# A nanobody interface with a Haemophilus DUF551 protein

A loop phenylalanine, met by both framework and CDR3 side chains of the starting nanobody, was the most distinctive residue of this site on the target, a DUF551 domain-containing protein from Haemophilus. All structures and binding outcomes described here were computed predictions, and none was measured experimentally.

Target sequence: MTAPSLAYQDAMNGIAILYDALSNAENELDKLKNAWIKCSNKAPKVGQKIIFLNDESGDVDVGIVKRIEIEPNHHDVFALTFKYAVVTNKGGEYIGIATHWQPLPAPPNDE

Starting binder (VHH, 120 residues): QLQLQESGPGLVKPSETLSLTCTVSGGSIDDDDYVWGWIRQPPGKGLEWIGHIYGGENTKYNPSLENRVTISVDTSKNQFSLKLSSVTAADTAVYYCARISLDPGEEPHRGQGTLVTVSS

Structure prediction before any mutation:
Amino acid sequence: MTAPSLAYQDAMNGIAILYDALSNAENELDKLKNAWIKCSNKAPKVGQKIIFLNDESGDVDVGIVKRIEIEPNHHDVFALTFKYAVVTNKGGEYIGIATHWQPLPAPPNDE
Amino acid sequence: QLQLQESGPGLVKPSETLSLTCTVSGGSIDDDDYVWGWIRQPPGKGLEWIGHIYGGENTKYNPSLENRVTISVDTSKNQFSLKLSSVTAADTAVYYCARISLDPGEEPHRGQGTLVTVSS
């Protein structure tokens, strides 16, 4: 058996660094893919600008929450069942309903 | 320190309008984190949702009552109100007002309830 050369050891260290970077990038991608919030778990607030899954179009859209559709809970009338959010554009025109949403990302940090 | 207090007549004649007010103290009626509701319990029966109001203007009513019910807010008095028109004996119940959070982990608050009897 021969000991690994210095060039081989440098290559293996580089591969490990790239694996770590790839793993971190995959974790961040999973966070972005899994950032959806169900309105039934946590409703957005009226006036909030959101990214939402537009149930009418099937597209991912951006808009402003106009109102939240809620009903009493079937098991406890002092609790709420959240159904969806009604979403408009900046001019107040209806564009769809959201059952899933996410907050907008922070703007890029350009110094 | 939040308190909700129902007030209004305890006796209402058939065909007249039942009118109740909920006075909120230790919190604000125009807090957008909350929904403000009316619930009733007829004697010997379960709780029945009447309706609620959100954002001072977004109302939703129980379909069985919606043609007779109005819920409104008076922000200057920190109050919200229930009007139920054309009452019958079937409307005799204990009436509760409630503050219900849009945050599902937060417990609702309700008043003690007030008995309203519909009788001639």

Residues were numbered sequentially along each chain, without an antibody numbering scheme. In the starting model, binder Ile39, Leu47, Ala98, Ile100, Pro108 and Arg110 gathered around that phenylalanine, target Phe78. The target's strands offered hydrophobic Ile68, Ile70, Leu80 and Phe82 alongside acidic Glu69 and Glu71, and its loop from Ser40 to Val46 completed the site. Each variant was made from, and compared with, the parent sequence, meaning the best binder at that point.

## CDR3 and CDR2 at the hydrophobic surface

The predicted effect of Ser101 to Arg on binding was detrimental. The CDR3 serine had only grazed target Leu80 and Phe82, yet the arginine variant could not be placed confidently on the target. Such light contacts did not explain the loss, although a long, charged side chain may have disturbed the binder's loop.

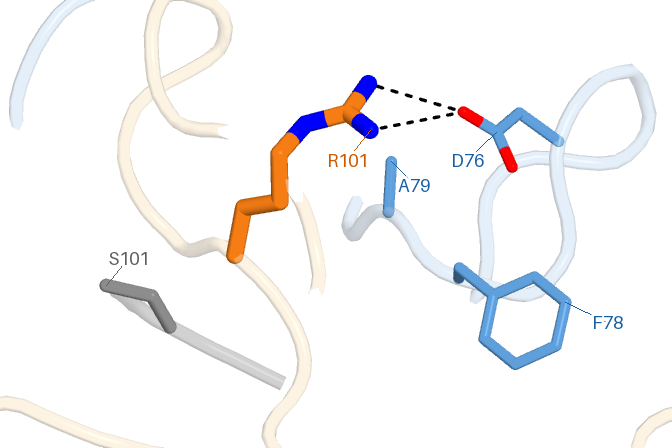
Binder Ser101 to Arg near target Asp76, Phe78 and Ala79, with the old side chain in gray, the new one in orange and target residues in blue. In every panel, a dashed line is a polar contact in that particular model; some don't hold up in repeat predictions, and the text doesn't count them.

Ile100 to Arg in the binder was expected to lower affinity for the target. The CDR3 isoleucine had rested against target Phe78, Ala79 and Leu80, whereas arginine gave no reliable model of the complex. In this parent sequence, a charged group was apparently hard to accommodate on that nonpolar patch.

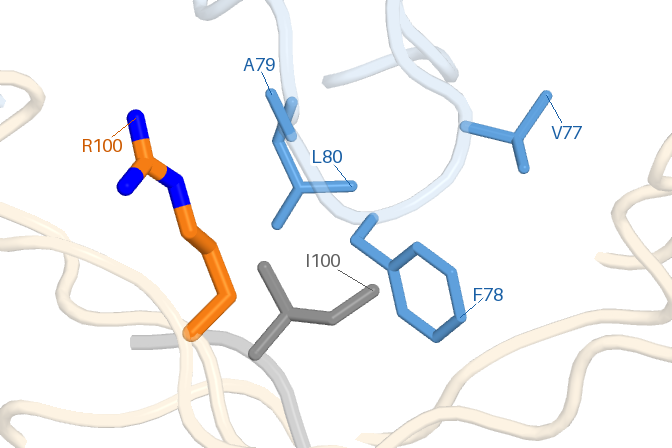
Binder Ile100 to Arg with target Val77, Phe78, Ala79 and Leu80.

Tyr54 to Leu, set against the parent sequence, produced a tie in predicted binding and was not retained. The CDR2 tyrosine had lain against target Val46 and Ile68, while leucine merely brushed target Ile70. The aromatic ring therefore seemed dispensable at this stage.

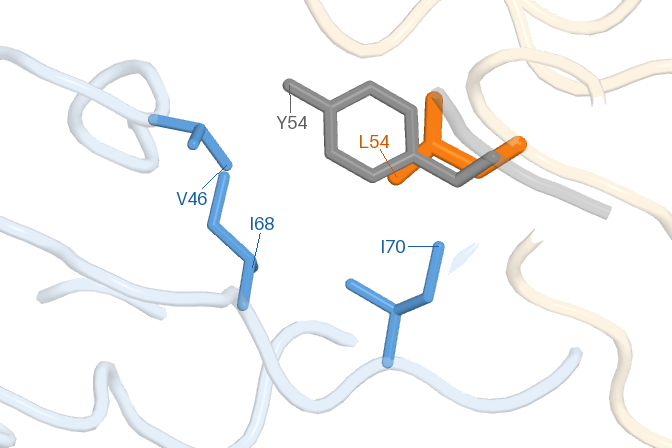
Binder Tyr54 to Leu with target Val46, Ile68 and Ile70.

Introducing Tyr54 to Val brought a decline in modelled binding. With the ring that had met target Val46 and Ile68 removed, the binder's placement became uncertain. Because leucine had been tolerated, valine's shorter reach or its branching close to the backbone was a likelier cause than lost aromaticity.

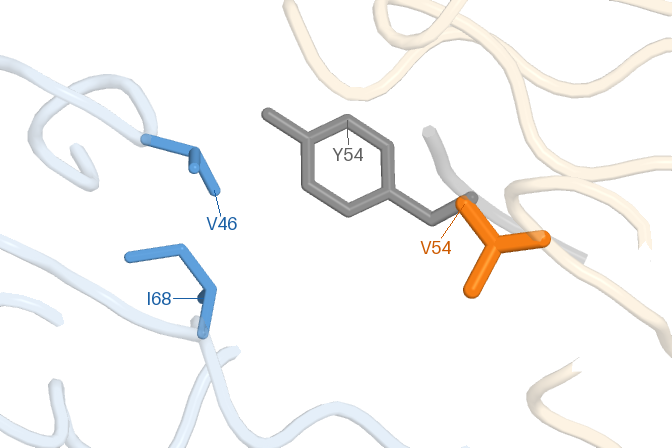
Binder Tyr54 to Val with target Val46 and Ile68.

Ala98 to Val and Leu102 to Phe were evaluated together, and the predicted effect on binding was neutral. In CDR3, Val98 met target Phe78 as alanine had, and Phe102 kept the contact with target Phe82 while also reaching Ile70. The extra hydrophobic bulk fitted without evident benefit, and neither edit was kept.

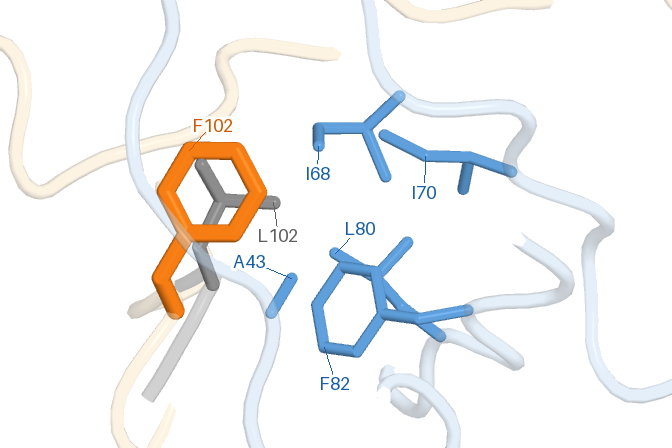
Binder Leu102 to Phe with target Ala43, Ile68, Ile70, Leu80 and Phe82.

The computed effect of Val35 to Lys with Ile100 to Val was strongly detrimental to binding. Binder Val35, in CDR1, had covered target Ile70 and Leu80, and binder Ile100 had adjoined target Phe78, Ala79 and Leu80. No dependable complex emerged for the variant. Burying a lysine charge among hydrophobic residues was a plausible cause, but this variant did not separate the edits.

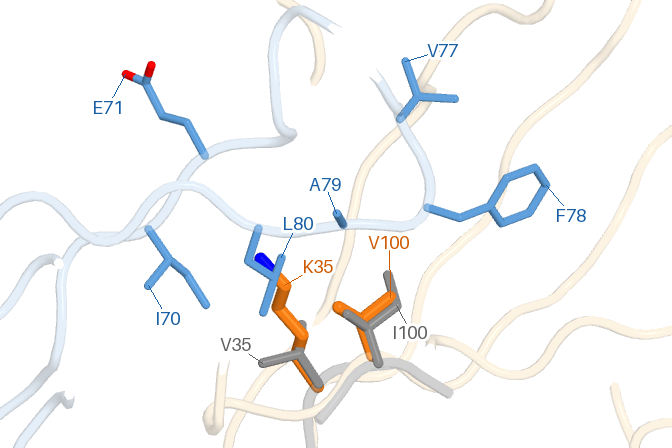
Binder Val35 to Lys and Ile100 to Val, laid onto the parent sequence's pose, with target Ile70, Phe78, Ala79 and Leu80.

## The target's Ser40 to Val46 loop and neighbouring strands

Pro104 to Ala in the binder was expected to raise affinity greatly, and this variant became the parent sequence. The CDR3 proline had leaned on target Asn41. Alanine preserved that contact and added a hydrogen bond between the two backbones. Binder Leu102 also gained a backbone hydrogen bond with target Ala43, and binder Asp32 gained packing and a salt bridge with target Lys45, although binder Ile100 lost target Phe78. Proline lacks an amide hydrogen and restricts backbone geometry, so its removal probably let CDR3 pair with the main chain of the target's loop.

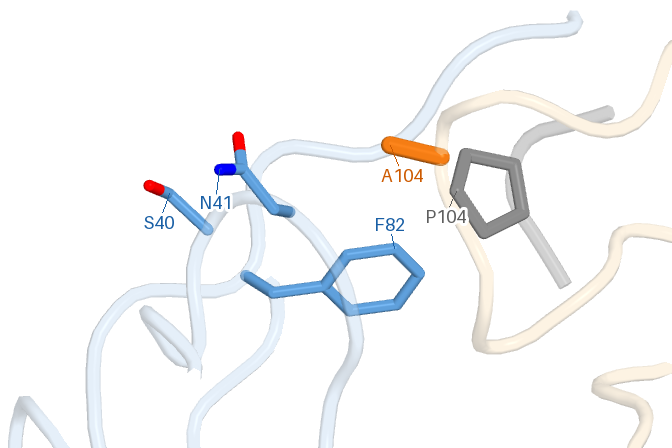
Binder Pro104 to Ala with target Ser40, Asn41 and Phe82.

When Gly55 to Asn with Ile100 to Val was compared with the parent sequence, the predicted advantage went to the variant, and both edits were carried forward. In CDR2, Asn55 lightly touched target Val46, where glycine had made no lasting contact. Binder Val100 sat against target Leu80 as isoleucine had. These small differences neither explained the gain nor showed which edit supplied it.

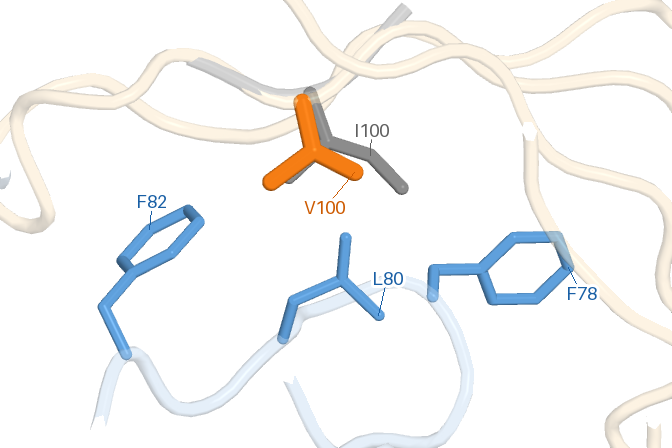
Binder Ile100 to Val with target Phe78, Leu80 and Phe82.

Introducing Lys60 to Phe gave no appreciable shift in predicted binding, so lysine stayed. This CDR2 residue had formed a salt bridge with target Glu69 and a hydrogen bond to the backbone of target Ile70. Phenylalanine instead lay against that isoleucine, while binder Tyr54 and Leu102 lost contact with target Ile68. The new nonpolar contact may have offset the losses.

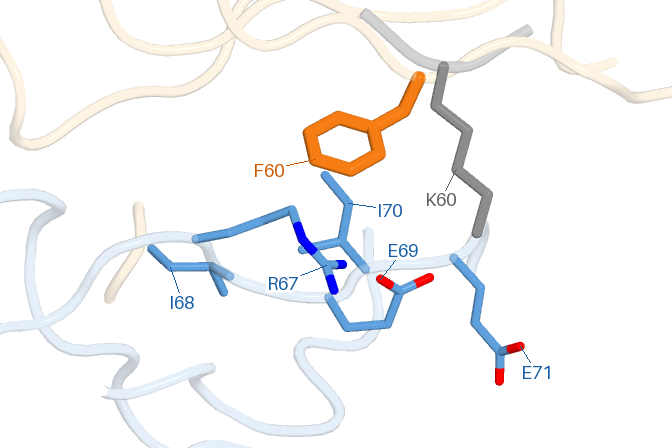
Binder Lys60 to Phe with target Ile68, Glu69, Ile70 and Glu71.

Asp32 to Tyr and Asp103 to Trp were evaluated as a pair, and the binding prediction was strongly unfavorable. Asp32 in CDR1 had been salt-bridged to target Lys45, and Asp103 in CDR3 had rested against target Lys42. The variant had no well-defined position on the target. Lost charge complementarity or the bulk of the rings could have been responsible, and neither edit could be singled out.

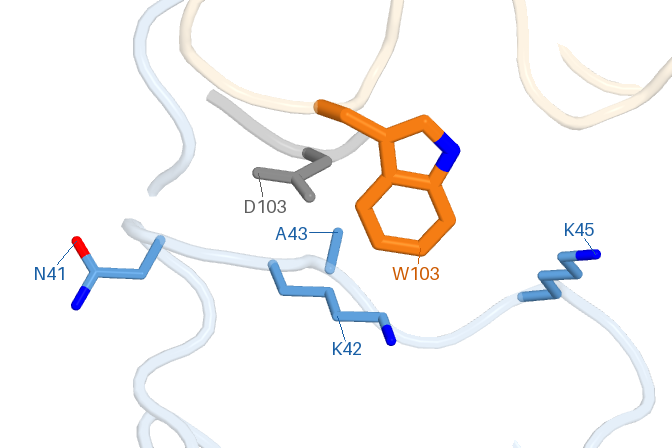
Binder Asp103 to Trp with target Asn41, Lys42, Ala43 and Lys45.

## Around target Leu80 and Glu69

The effect of Val100 to Ile on modelled binding was detrimental. Isoleucine reached target Ala79 as well as Leu80, which valine already contacted, so a wider footprint did not mean a better design. This reversal isolated position 100 and supported a contribution from valine to the earlier paired gain. The smaller residue perhaps suited the CDR3 arrangement that followed the Ala104 edit.

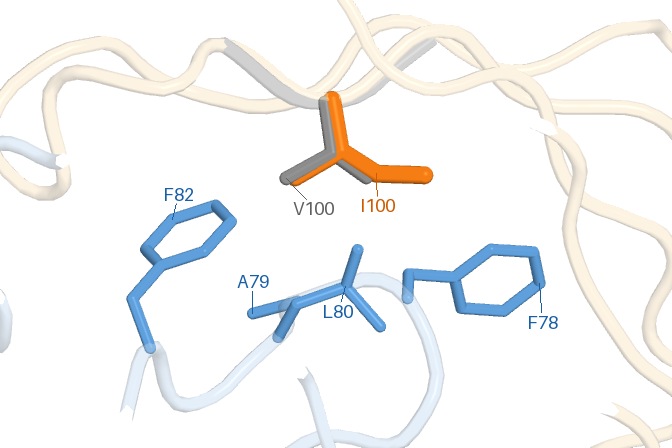
Binder Val100 to Ile with target Phe78, Ala79, Leu80 and Phe82.

Val100 to Ile combined with Gly105 to Thr was expected to lower affinity. Isoleucine again met target Ala79 and Leu80, and the CDR3 threonine, like glycine before it, only skimmed target Asn41. The result resembled that of isoleucine alone, with no sign of rescue by threonine.

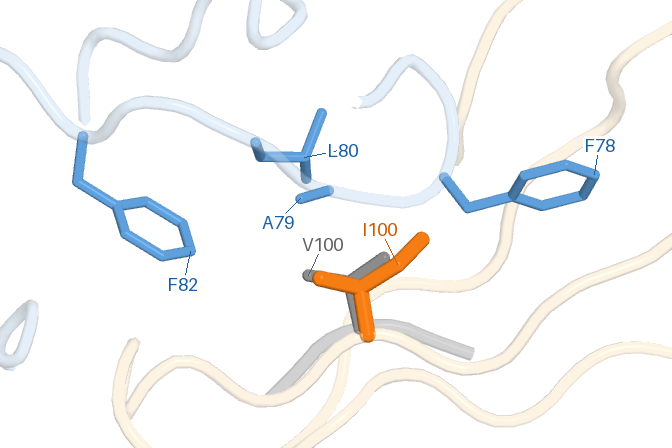
Binder Val100 to Ile in the paired variant, with target Phe78, Ala79, Leu80 and Phe82.

Lys60 to Arg versus the parent sequence was a tie in computed binding, and the edit was not adopted. Arginine reproduced both the salt bridge with target Glu69 and the hydrogen bond to the backbone of target Ile70. Together with the phenylalanine result, this suggested a tolerant position.

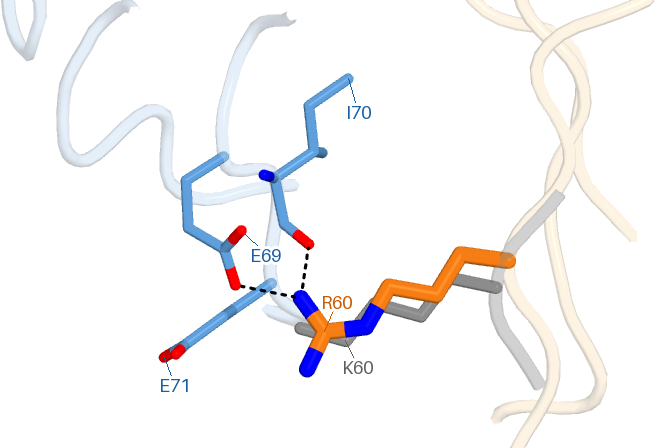
Binder Lys60 to Arg with target Glu69, Ile70 and Glu71.

Introducing Asn55 to Gly with Val100 to Arg left predicted binding about the same, and the parent sequence stood. Glycine gave up the faint contact with target Val46. Arginine extended across target Ala79, Leu80 and Phe82 and hydrogen-bonded to the Leu80 backbone, while binder Trp49 and Ala98 gained contacts with target Val77 and Phe78, respectively. Arginine had been unfavorable here in the starting binder, so its acceptance presumably depended on context, most plausibly on Ala104.

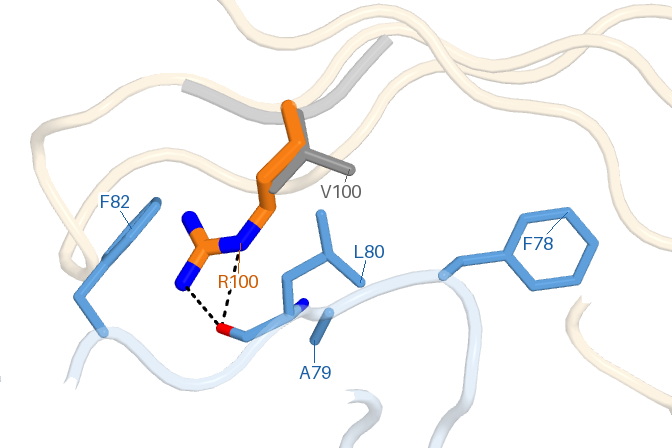
Binder Val100 to Arg with target Phe78, Ala79, Leu80 and Phe82.

Val100 to Glu was evaluated for its effect on binding, and the prediction was strongly unfavorable. Glutamate touched target Phe78 in addition to Leu80, and binder Trp49 and Ala98 again gained target Val77 and Phe78. However, binder His52, Leu102 and Pro108 lost their respective contacts with target Leu80, Lys45 and Ala79. A carboxylate was probably costly to bury here, since it could not donate a hydrogen bond to the target backbone as arginine had.

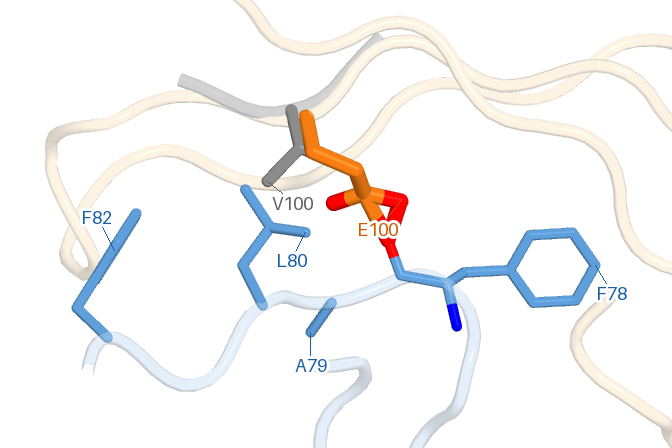
Binder Val100 to Glu with target Phe78, Ala79, Leu80 and Phe82.

## CDR1 and CDR3 around target Lys45 and Phe82

The predicted effect of Asp32 to Leu on binding was favorable, and the edit entered the parent sequence. Leucine gave up the salt bridge with target Lys45 but stayed against that residue, and binder Tyr54 gained contact with target Ile70. The hydrocarbon stem of lysine can support a nonpolar partner, and the salt bridge may have been expendable because binder Asp33 also paired with the same lysine.

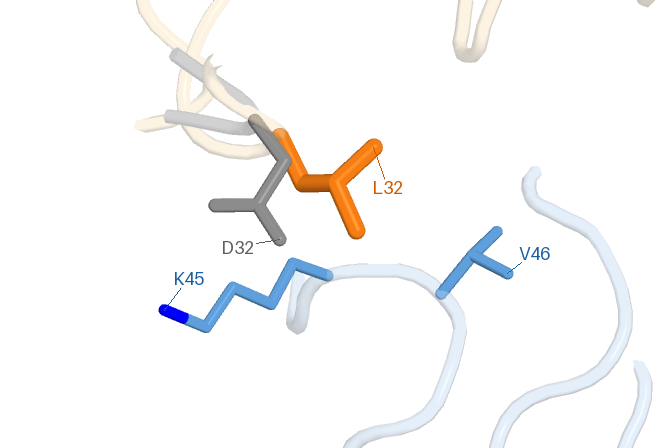
Binder Asp32 to Leu with target Lys45 and Val46.

Ser101 to Leu in the binder was expected to lower affinity sharply. Serine had made only glancing contact with target Phe82, and the leucine variant could not be positioned with confidence. Since arginine had also been unfavorable, serine may have mattered more for the shape of CDR3 than for direct contact.

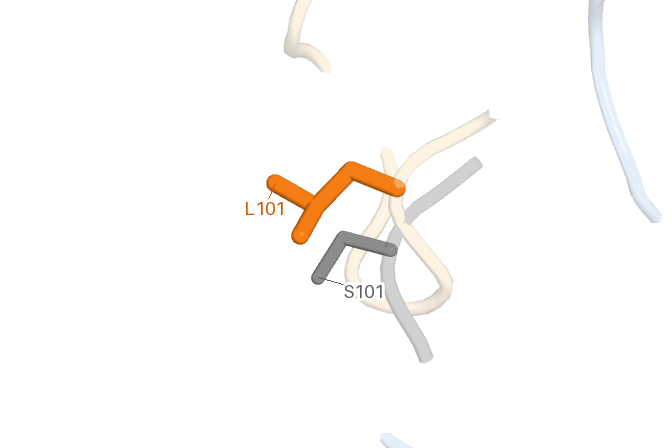
Binder Ser101 to Leu, with no target residue near enough to be drawn.

For Leu102 to Ile with Ala104 to Pro, the predicted binding advantage lay heavily with the parent sequence. Binder Ile102 retained target Lys45 and Phe82 but lost Ala43 and Ile68, and binder Pro104 scarcely reached target Asn41. The backbone hydrogen bonds at both edited positions disappeared, as did the bond from binder Tyr54 to the backbone of target Val46. Binder Val35 and His52 also lost target Phe82 and Leu80, respectively, and new contacts with target Val46, Arg67 and Val77 did not compensate. The result fitted the earlier inference about proline, although Ile102 may have contributed.

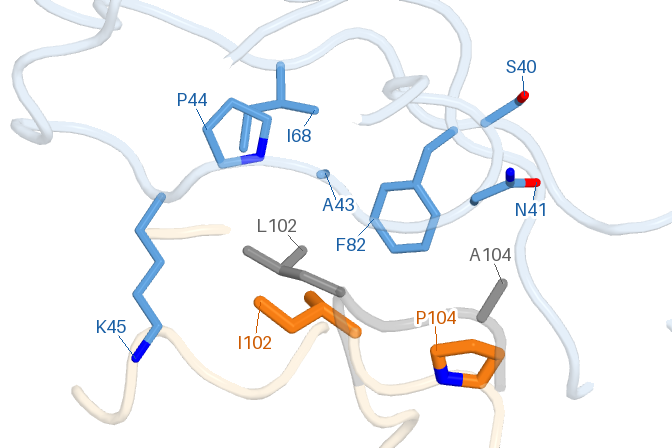
Binder Leu102 to Ile and Ala104 to Pro with target Asn41, Ala43, Lys45, Ile68 and Phe82.

Introducing Asp33 to Glu with Ser101 to Asp brought a steep decline in modelled binding. In CDR1, Glu33 kept the salt bridge with target Lys45 and added packing against it, while binder Asp101 grazed target Phe82 as serine had. Binder Pro108 lost target Ala79, which hardly explained so large an effect. Sensitivity at position 101 would have matched the earlier variants, but neither edit was tested alone.

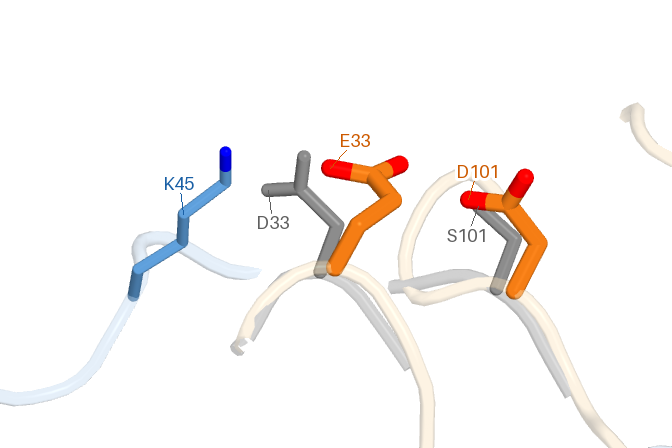
Binder Asp33 to Glu and Ser101 to Asp with target Lys45.

## The interface as a whole

The best design carried Asp32 to Leu, Gly55 to Asn, Ile100 to Val and Pro104 to Ala. Its predicted binding was far better than that of the starting binder, and its interface was modelled with confidence.

Final binder: QLQLQESGPGLVKPSETLSLTCTVSGGSIDDLDYVWGWIRQPPGKGLEWIGHIYNGENTKYNPSLENRVTISVDTSKNQFSLKLSSVTAADTAVYYCARVSLDAGEEPHRGQGTLVTVSS

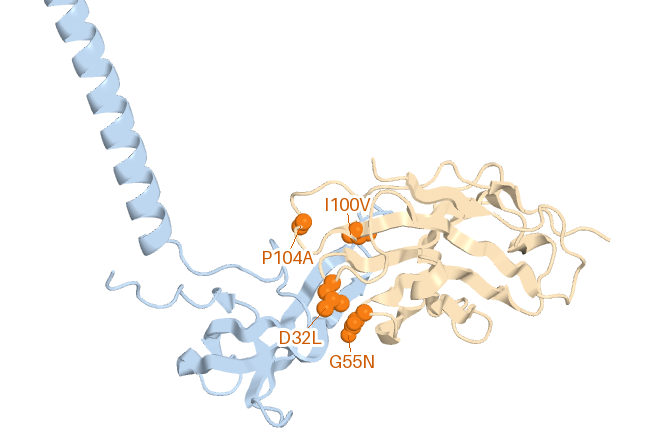
The whole final complex, with the target in pale blue, the binder in pale orange and side chains that differ from the start as orange spheres.

The predictions favored a binder that combined hydrophobic coverage with backbone pairing. Binder Ala104 and Leu102 hydrogen-bonded to the main chain of target Asn41 and Ala43, and removing the proline at position 104 gave the largest gain. Binder Val35, His52, Tyr54, Val100 and Leu102 covered the hydrophobic strand surface. Binder Ile39, Leu47, Tyr96, Pro108 and Arg110 surrounded target Phe78, although these positions were never edited.

Among binder side chains, the predictions favored a compact valine at 100, serine at 101, tyrosine or leucine at 54, and leucine at 32 beside an aspartate at 33 that paired with target Lys45. Position 60 accepted lysine, arginine or phenylalanine, whereas arginine at 100 was tolerated only with Ala104 present. The predictions argued against proline at 104, glutamate or isoleucine at 100, valine at 54 and bulky residues at 101. Lysine at 35, aromatic residues at 32 and 103, isoleucine at 102, glutamate at 33 and aspartate at 101 also warranted caution, but only on the evidence of paired edits.